The target was the eukaryotic small ribosomal subunit protein uS8.

Target sequence: MVRMNVLADALKSINNAEKRGKRQVLIRPCSKVIVRFLTVMMKHGYIGEFEIIDDHRAGKIVVNLTGRLNKMCGVISPRFDVQLKDLEKWQNNLLPSRQFGFIVLTTSAGIMDHEEARRKHTGGKILGFFF

Starting minibinder sequence: ESRLRRAYRRARRDLLREAREYAAEEGVDVDSDDEEIVARALGGVNSGAAALLAFALTPLEVMMERGDDNDEDVAQFERAHRSALRMLREARQ

This is the structural model for those sequences.
Amino acid sequence: MVRMNVLADALKSINNAEKRGKRQVLIRPCSKVIVRFLTVMMKHGYIGEFEIIDDHRAGKIVVNLTGRLNKMCGVISPRFDVQLKDLEKWQNNLLPSRQFGFIVLTTSAGIMDHEEARRKHTGGKILGFFF
Amino acid sequence: ESRLRRAYRRARRDLLREAREYAAEEGVDVDSDDEEIVARALGGVNSGAAALLAFALTPLEVMMERGDDNDEDVAQFERAHRSALRMLREARQ
Repeated sequence: MVRMNVLADALKSINNAEKRGKRQVLIRPCSKVIVRFLTVMMKHGYIGEFEIIDDHRAGKIVVNLTGRLNKMCGVISPRFDVQLKDLEKWQNNLLPSRQFGFIVLTTSAGIMDHEEARRKHTGGKILGFFF
Repeated sequence: ESRLRRAYRRARRDLLREAREYAAEEGVDVDSDDEEIVARALGGVNSGAAALLAFALTPLEVMMERGDDNDEDVAQFERAHRSALRMLREARQ
């Protein structure tokens, strides 16, 4: 229950900033999980580049927003174990057919999207999504 | 209150009720309306069903927060709601 709100808060801040049309958002604190989640989003072009600022405390992240994160990102808590076949079924049935979003997993090989997990033939615990 | 907020409250209630009923079938009584508590309890019974519940509730909440109150967005929400409930019932079988 503790600490899980940090990633959720970060993604909520991004959602709110995108809805308001902002070009940047400040996230604090910085954590490995947040950085890795943002890296997956940046790789797919949903956010711009981000900068980690060492303030000798918990750190900060400045995220550049492109306006391409149309709708939403979110965290799923707790992190339940899932099989890739189940994720595909859920994705096909729960996400609108026009959505091209991604499900983010935490695996033994790191945090990655469901497409990378499929390529690596690995399952994991579901962490969140963006679309 | 917006249409999507009313729809979300109904969907949340339906999904949590289904999850509590499933847990109770398996001998786990959940005395809570808290999403995380219900999901954790269901996770002790069926990890896949608990993951589905947690997954479905989050996109529905974001659709409610970000959507416009037009017919297209409401219809999309309602389709997701029905699909989530159907799949949770299927997992219960």

All structures and outcomes here were computed predictions, and none was measured in an assay.

Trial 1 changed the binder's Arg40 to Asn in helix 2 and Thr58 to His in helix 3. The starting design had no reliable placement on the target, so neither old residue had known contacts. In this variant, the binder's predicted hold on the target was weaker. Its placement was also uncertain, leaving the cause unknown.

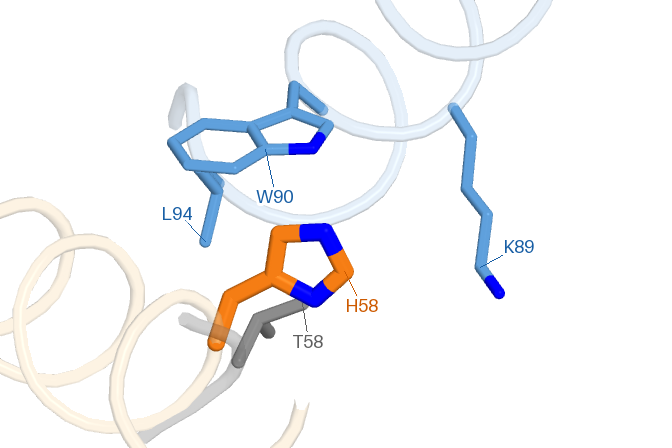
Thr58 to His near the target's Lys89, Trp90 and Leu94, with the old binder overlaid on the new pose, the old side chain gray, the new one orange and target residues blue. Throughout, dashed lines are the polar contacts of just the one model drawn; the text goes by what most predictions agree on, which may be fewer bonds.

Trial 2 changed Met87 to Gln in the binder's helix 4, again with no established contacts. The edit made predicted binding weaker. Gln is more polar than Met, but without a dependable pose the loss could not be traced to that.

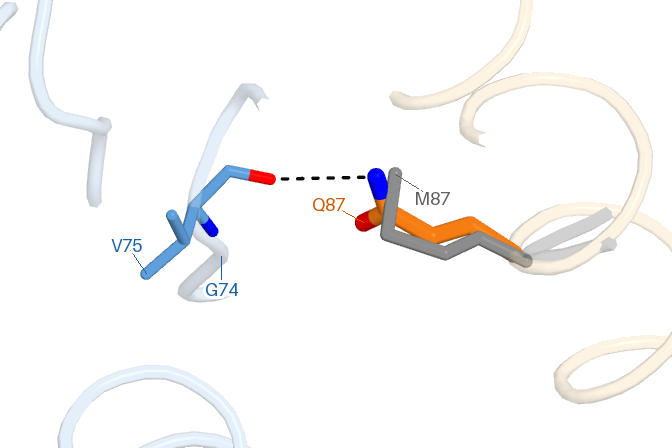
Met87 to Gln near the target's Gly74 and Val75, with the old binder overlaid on the new pose.

Trial 3 changed the binder's Ala51 to Lys, at a helix 3 position with no known partner. With Lys installed, the design was expected to be an inferior binder. A long, charged side chain had replaced a methyl group, but the complex stayed too uncertain to show why that mattered.

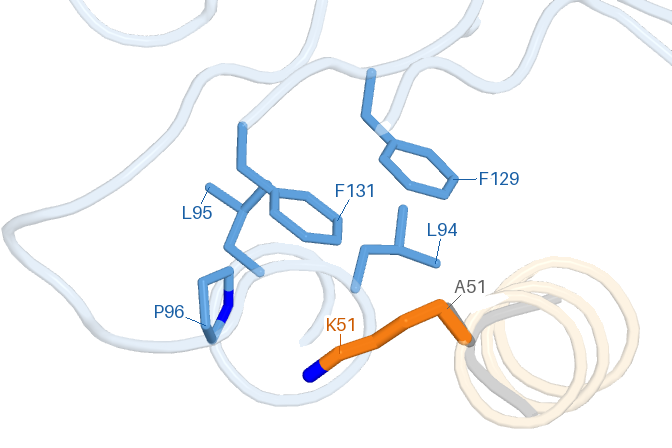
Ala51 to Lys near the target's Leu94, Leu95 and Phe129, with the old binder overlaid on the new pose.

Trial 4 paired Glu36 to Arg in the binder's helix 2 with Ser47 to Tyr in helix 3, neither site having assignable contacts. Per the model, binding moved downward relative to the running best. No trustworthy interface emerged, and the charge reversal could not be separated from the added ring.

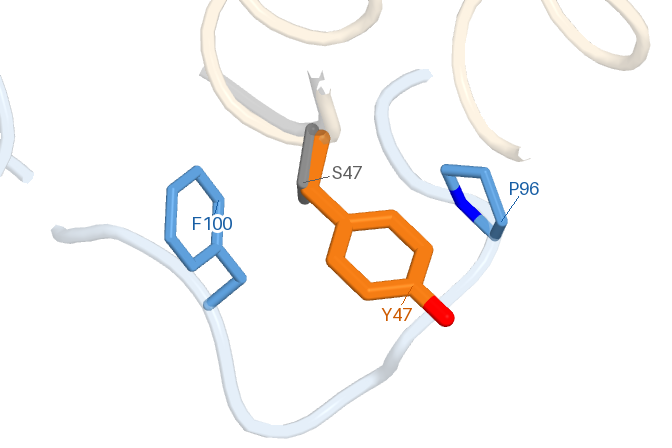
Ser47 to Tyr near the target's Pro96 and Phe100, with the old binder overlaid on the new pose.

Trial 5 combined Met63 to Asn in the binder's helix 3 with Gly67 to Trp in the following loop, both without known partners. Binding-wise, the variant was predicted to be impaired. The pose remained unresolved and offered no explanation.

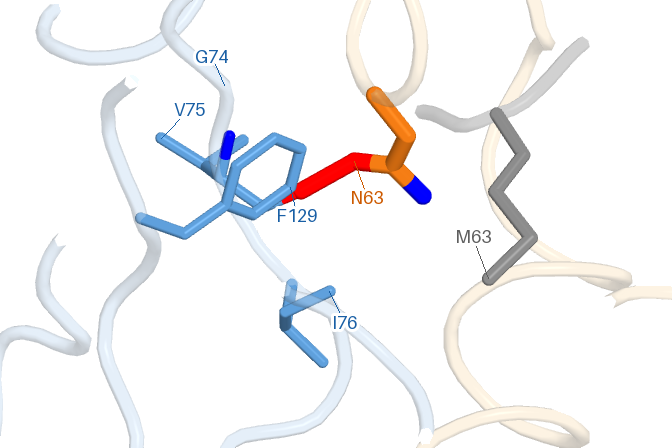
Met63 to Asn near the target's Val75, Ile76 and Phe129, with the old binder overlaid on the new pose.

Trial 6 changed Asp73 to Trp in helix 4 of the still unplaced binder. In the Trp73 variant, the modelled hold on the target was stronger, and it became the running best. The indole made no consistent contact with the target, so contacts did not explain the gain.

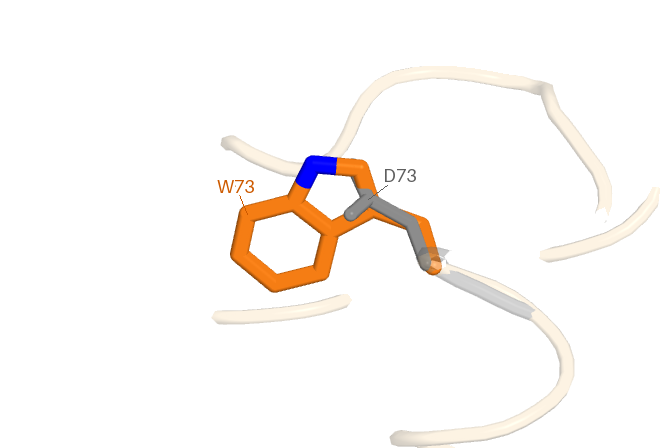
Asp73 to Trp, with the old binder overlaid on the new pose and no target residue near enough to draw.

Trial 7 changed Ser83 to Asn in the binder's helix 4, where Ser had rested against the target's Asn93. The edit made predicted binding much stronger and was carried forward. Asn83 kept that contact and added a hydrogen bond to the Asn93 backbone, which its longer amide side chain probably reached more easily than the Ser hydroxyl. Helix 3 also gained packing, through Phe55 and Thr58 on the target's Ile76 and Pro59 on the target's Phe129, suggesting that the whole binder sat better.

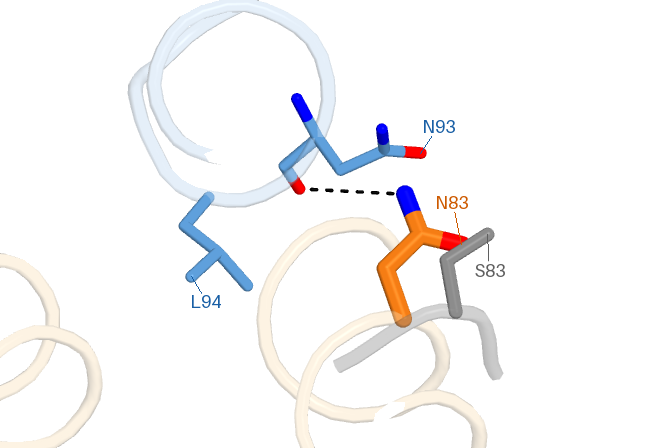
Ser83 to Asn beside the target's Asn93 and Leu94.

Trial 8 changed Ala39 to Ile in the binder's helix 2, where Ala had touched the target's loop residue Phe80. With Ile installed, the design was expected to be a superior binder, and it became the running best. Ile39 met the same ring, likely covering more of it. The binder's Ala56 and Arg66 gained contact with the target's Leu94 and Glu18, respectively, and its Trp73 now hydrogen-bonded to the target's Asn70. These gains apparently outweighed the binder's Glu36 losing the target's Ser77 and Pro78.

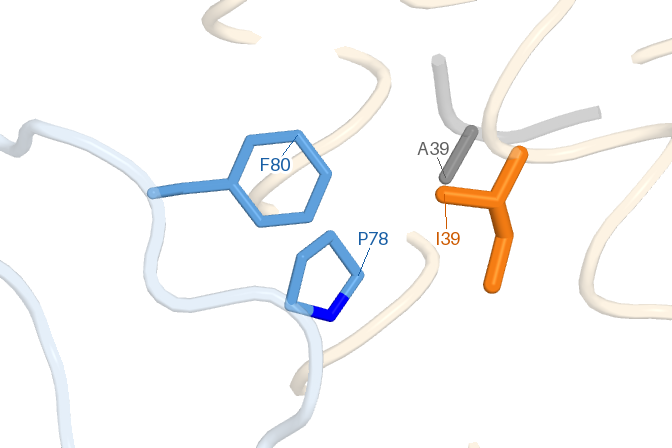
Ala39 to Ile beside the target's Pro78 and Phe80.

Trial 9 changed the binder's Asn83 to Met, replacing the amide bonded to the target's Asn93 backbone. Per the model, binding moved sharply downward from the running best. Met still touched Asn93 but could not donate the hydrogen bond. The binder's Arg79 picked up a bond to that backbone, yet helix 3 lost contacts with the target's Phe129, Leu94 and Lys19. Since both Ser and Met fared worse than Asn, the position seemed to need polarity and reach together.

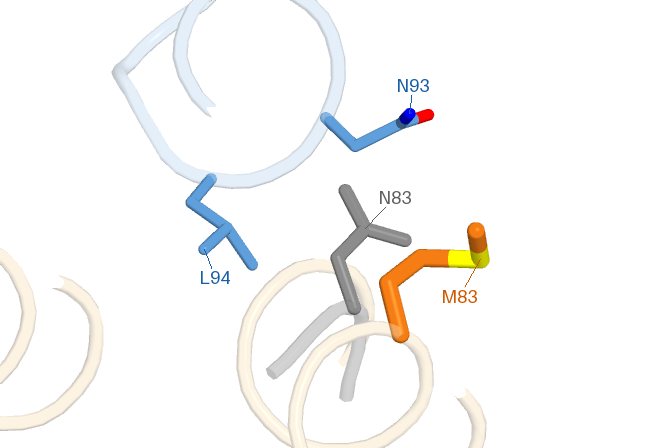
Asn83 to Met beside the target's Asn93 and Leu94.

Trial 10 changed the binder's Phe55 to Gln and Gln76 to Ser. Phe55, in helix 3, had sat among the target's Ile76, Trp90, Leu94, Leu95, Ile103, Ile126 and Phe129. Gln76, in helix 4, had lain against the target's Pro96 and hydrogen-bonded to its Ser97. Binding-wise, the variant was predicted to be severely impaired. It no longer had a reliable pose. A polar amide in a hydrophobic pocket and a side chain too short to reach Ser97 were both plausible causes.

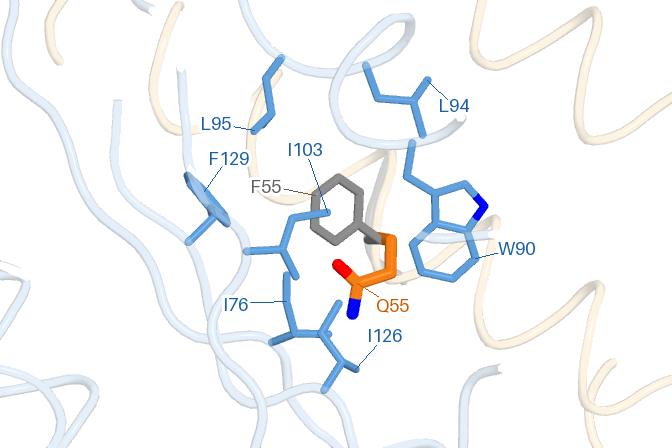
Phe55 to Gln among target residues including Ile76, Trp90, Leu94 and Phe129, with the variant overlaid on the earlier pose.

Trial 11 changed Arg79 to His in the binder's helix 4, where Arg had hydrogen-bonded to the backbone of the target's Asn92 and Leu95. In the His79 variant, the predicted hold was weaker. His only grazed the target's Asn93, and the binder's Gln76 lost a hydrogen bond to the target's Ser97. The short imidazole probably could not reach the carbonyls available to Arg.

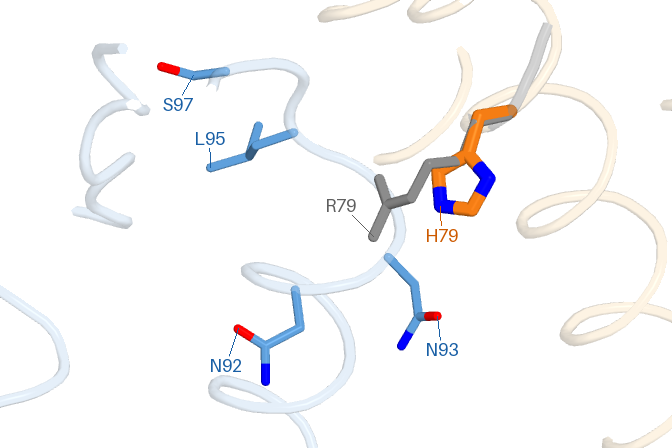
Arg79 to His beside the target's Asn92, Asn93, Leu95 and Ser97.

Trial 12 changed Ala50 to Lys and Glu65 to Leu, both in the binder's helix 3. Ala50 had touched the target's Phe80, and the Glu65 backbone had hydrogen-bonded to the target's Lys19. Together the edits made predicted binding far weaker. The pose became uncertain. Lys may have crowded Phe80, or removing an acid near Lys19 may have hurt, but neither edit was tested alone.

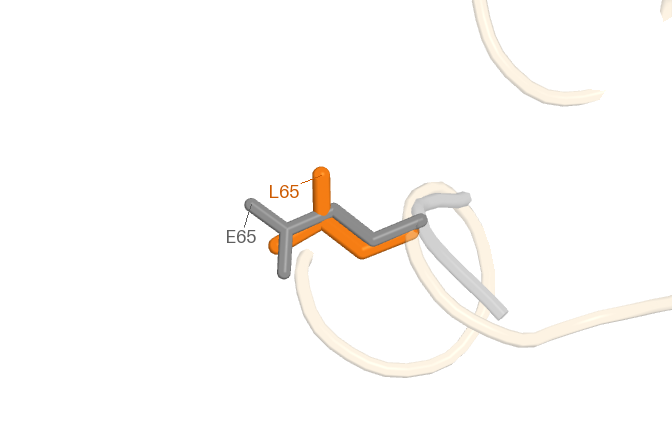
Glu65 to Leu, with the variant overlaid on the earlier pose and no target residue near enough to draw.

Trial 13 changed the binder's Ala51 to Val, where Ala had nestled against the target's Phe80 and Trp90. With Val installed, the design was expected to be a much inferior binder. Val touched both rings, but the binder's Trp73 lost its bond to the target's Asn70 and its Gln76 left the target's Pro96, although its Arg66 gained contact with Asn70. The branched side chain probably lacked room and disturbed the fit farther away.

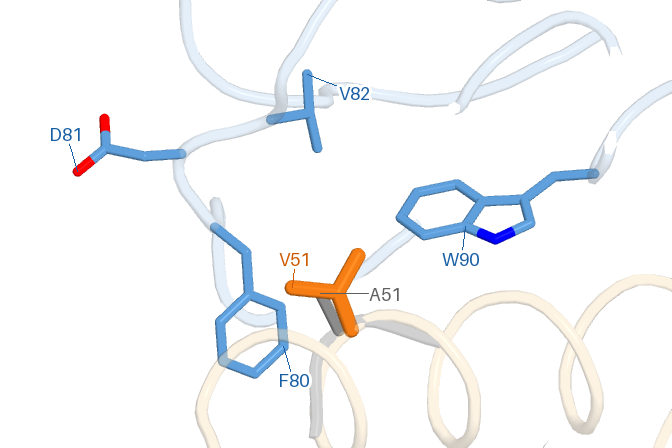
Ala51 to Val beside the target's Phe80, Asp81, Val82 and Trp90.

Trial 14 changed Phe55 to Met and Arg66 to Asn in the binder's helix 3. Phe55 had occupied the hydrophobic pocket, while Arg66 had touched the target's Asn15, Glu18, Lys19 and Met72 and bonded to its Lys71 backbone. Per the model, binding moved upward, making this the running best. Met55 kept all of Phe's pocket partners, Asn66 retained only Asn15 and Met72, and the binder's Ala56 left the target's Leu94. Flexible Met may have fitted more comfortably, or removing a positive charge near the target's lysines may have helped. Neither edit could be credited alone.

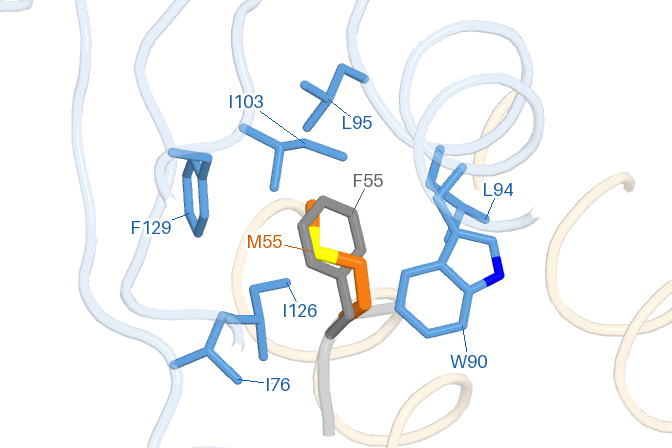
Phe55 to Met among target residues including Ile76, Trp90, Leu95 and Phe129.

Trial 15 changed the binder's Ala50 to Val, at its contact with the target's Phe80. Binding-wise, the variant was predicted to be greatly impaired. The pose shifted, putting Val50 on the target's Pro78. The binder's Leu52 and Met55 moved onto Phe80, while Ile39 left it, and its Ala51 and Met55 lost the target's Trp90 and Leu95, respectively. The site likely had room for little beyond a methyl group, which also fitted the earlier variant containing Lys50.

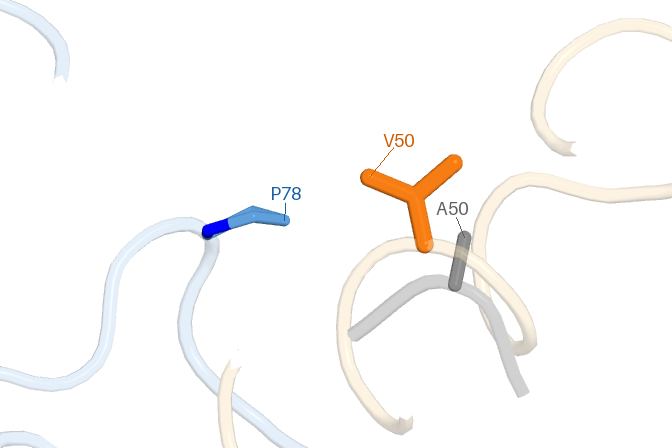
Ala50 to Val beside the target's Pro78, with the old binder overlaid on the new pose.

Trial 16 changed Pro59 to Glu in the binder's helix 3, where Pro had lain against the target's Leu95 and Phe129. In the Glu59 variant, the modelled hold was much weaker. Glu touched the target's Leu94, Phe129 and Phe131, but the binder's Met55 lost both pocket leucines and its Met63 lost the target's Pro96. Burying a carboxylate there was probably costly, and losing proline may also have altered the helix.

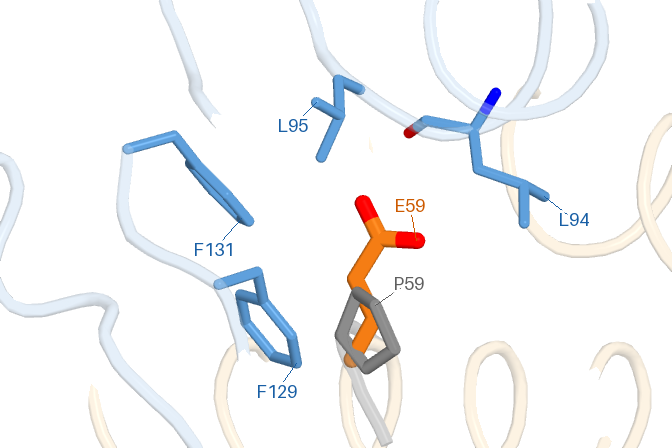
Pro59 to Glu beside the target's Leu94, Leu95, Phe129 and Phe131.

Trial 17 changed Ile39 to Lys in the binder's helix 2 and Ala80 to Met in helix 4. Ile39 had touched the target's Phe80, and Ala80 had only brushed the target's Asn93 and Leu94. The edits made predicted binding about the same and were not kept. Lys39 traded Phe80 for a hydrogen bond to the target's Ser77 backbone. Met80 reached the target's Leu94, Leu95 and Pro96, while the binder's Gln76 left Pro96. Gains and losses may have cancelled.

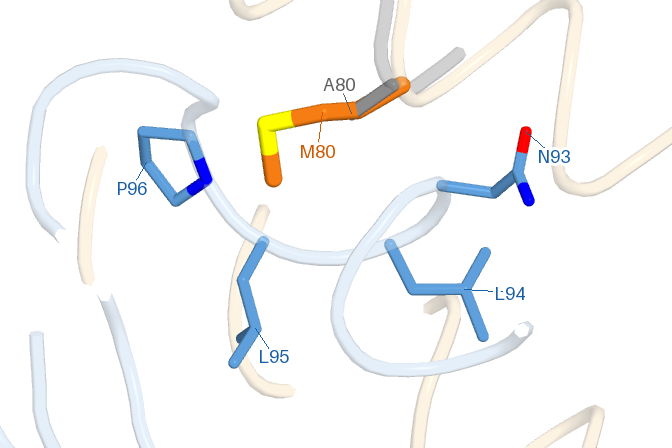
Ala80 to Met beside the target's Asn93, Leu94, Leu95 and Pro96.

The overall best came from trial 14 and carried Ala39 to Ile, Phe55 to Met, Arg66 to Asn, Asp73 to Trp and Ser83 to Asn. It was predicted to bind far better than the start, with a confidently modelled interface.

Final sequence: ESRLRRAYRRARRDLLREAREYAAEEGVDVDSDDEEIVIRALGGVNSGAAALLAMALTPLEVMMENGDDNDEWVAQFERAHRNALRMLREARQ

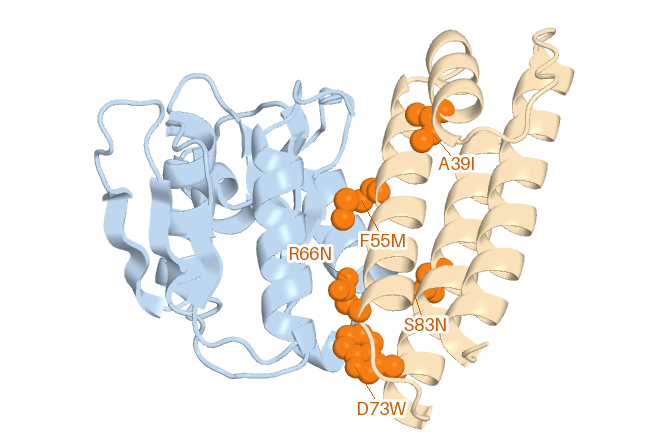
The final complex, with the target pale blue, the binder pale orange and side chains differing from the start as orange spheres.

The predictions favored a hydrophobic helix 3 on the binder, with Met or Phe at position 55 in the target pocket lined by Ile76, Trp90, Leu94, Leu95, Ile103, Ile126 and Phe129, and Pro59 alongside. The target's Phe80 suited Ala at binder positions 50 and 51, and Ile over Ala at 39.

On the binder's helix 4, they favored hydrogen-bonding side chains of sufficient reach: Asn83 and Arg79 to the target backbone at Asn93 and Asn92, and probably Gln76 to the target's Ser97. The binder's Trp73 ended up against the target's Asn70, Met72, Pro96 and Phe131, and its Glu72 formed a salt bridge with the target's Arg98, though that pair was never tested. The predictions argued against extra bulk at binder positions 50 and 51, an acid at 59, probably a polar residue at 55, and replacements at 79 or 83 that gave up the hydrogen bonds to the target backbone.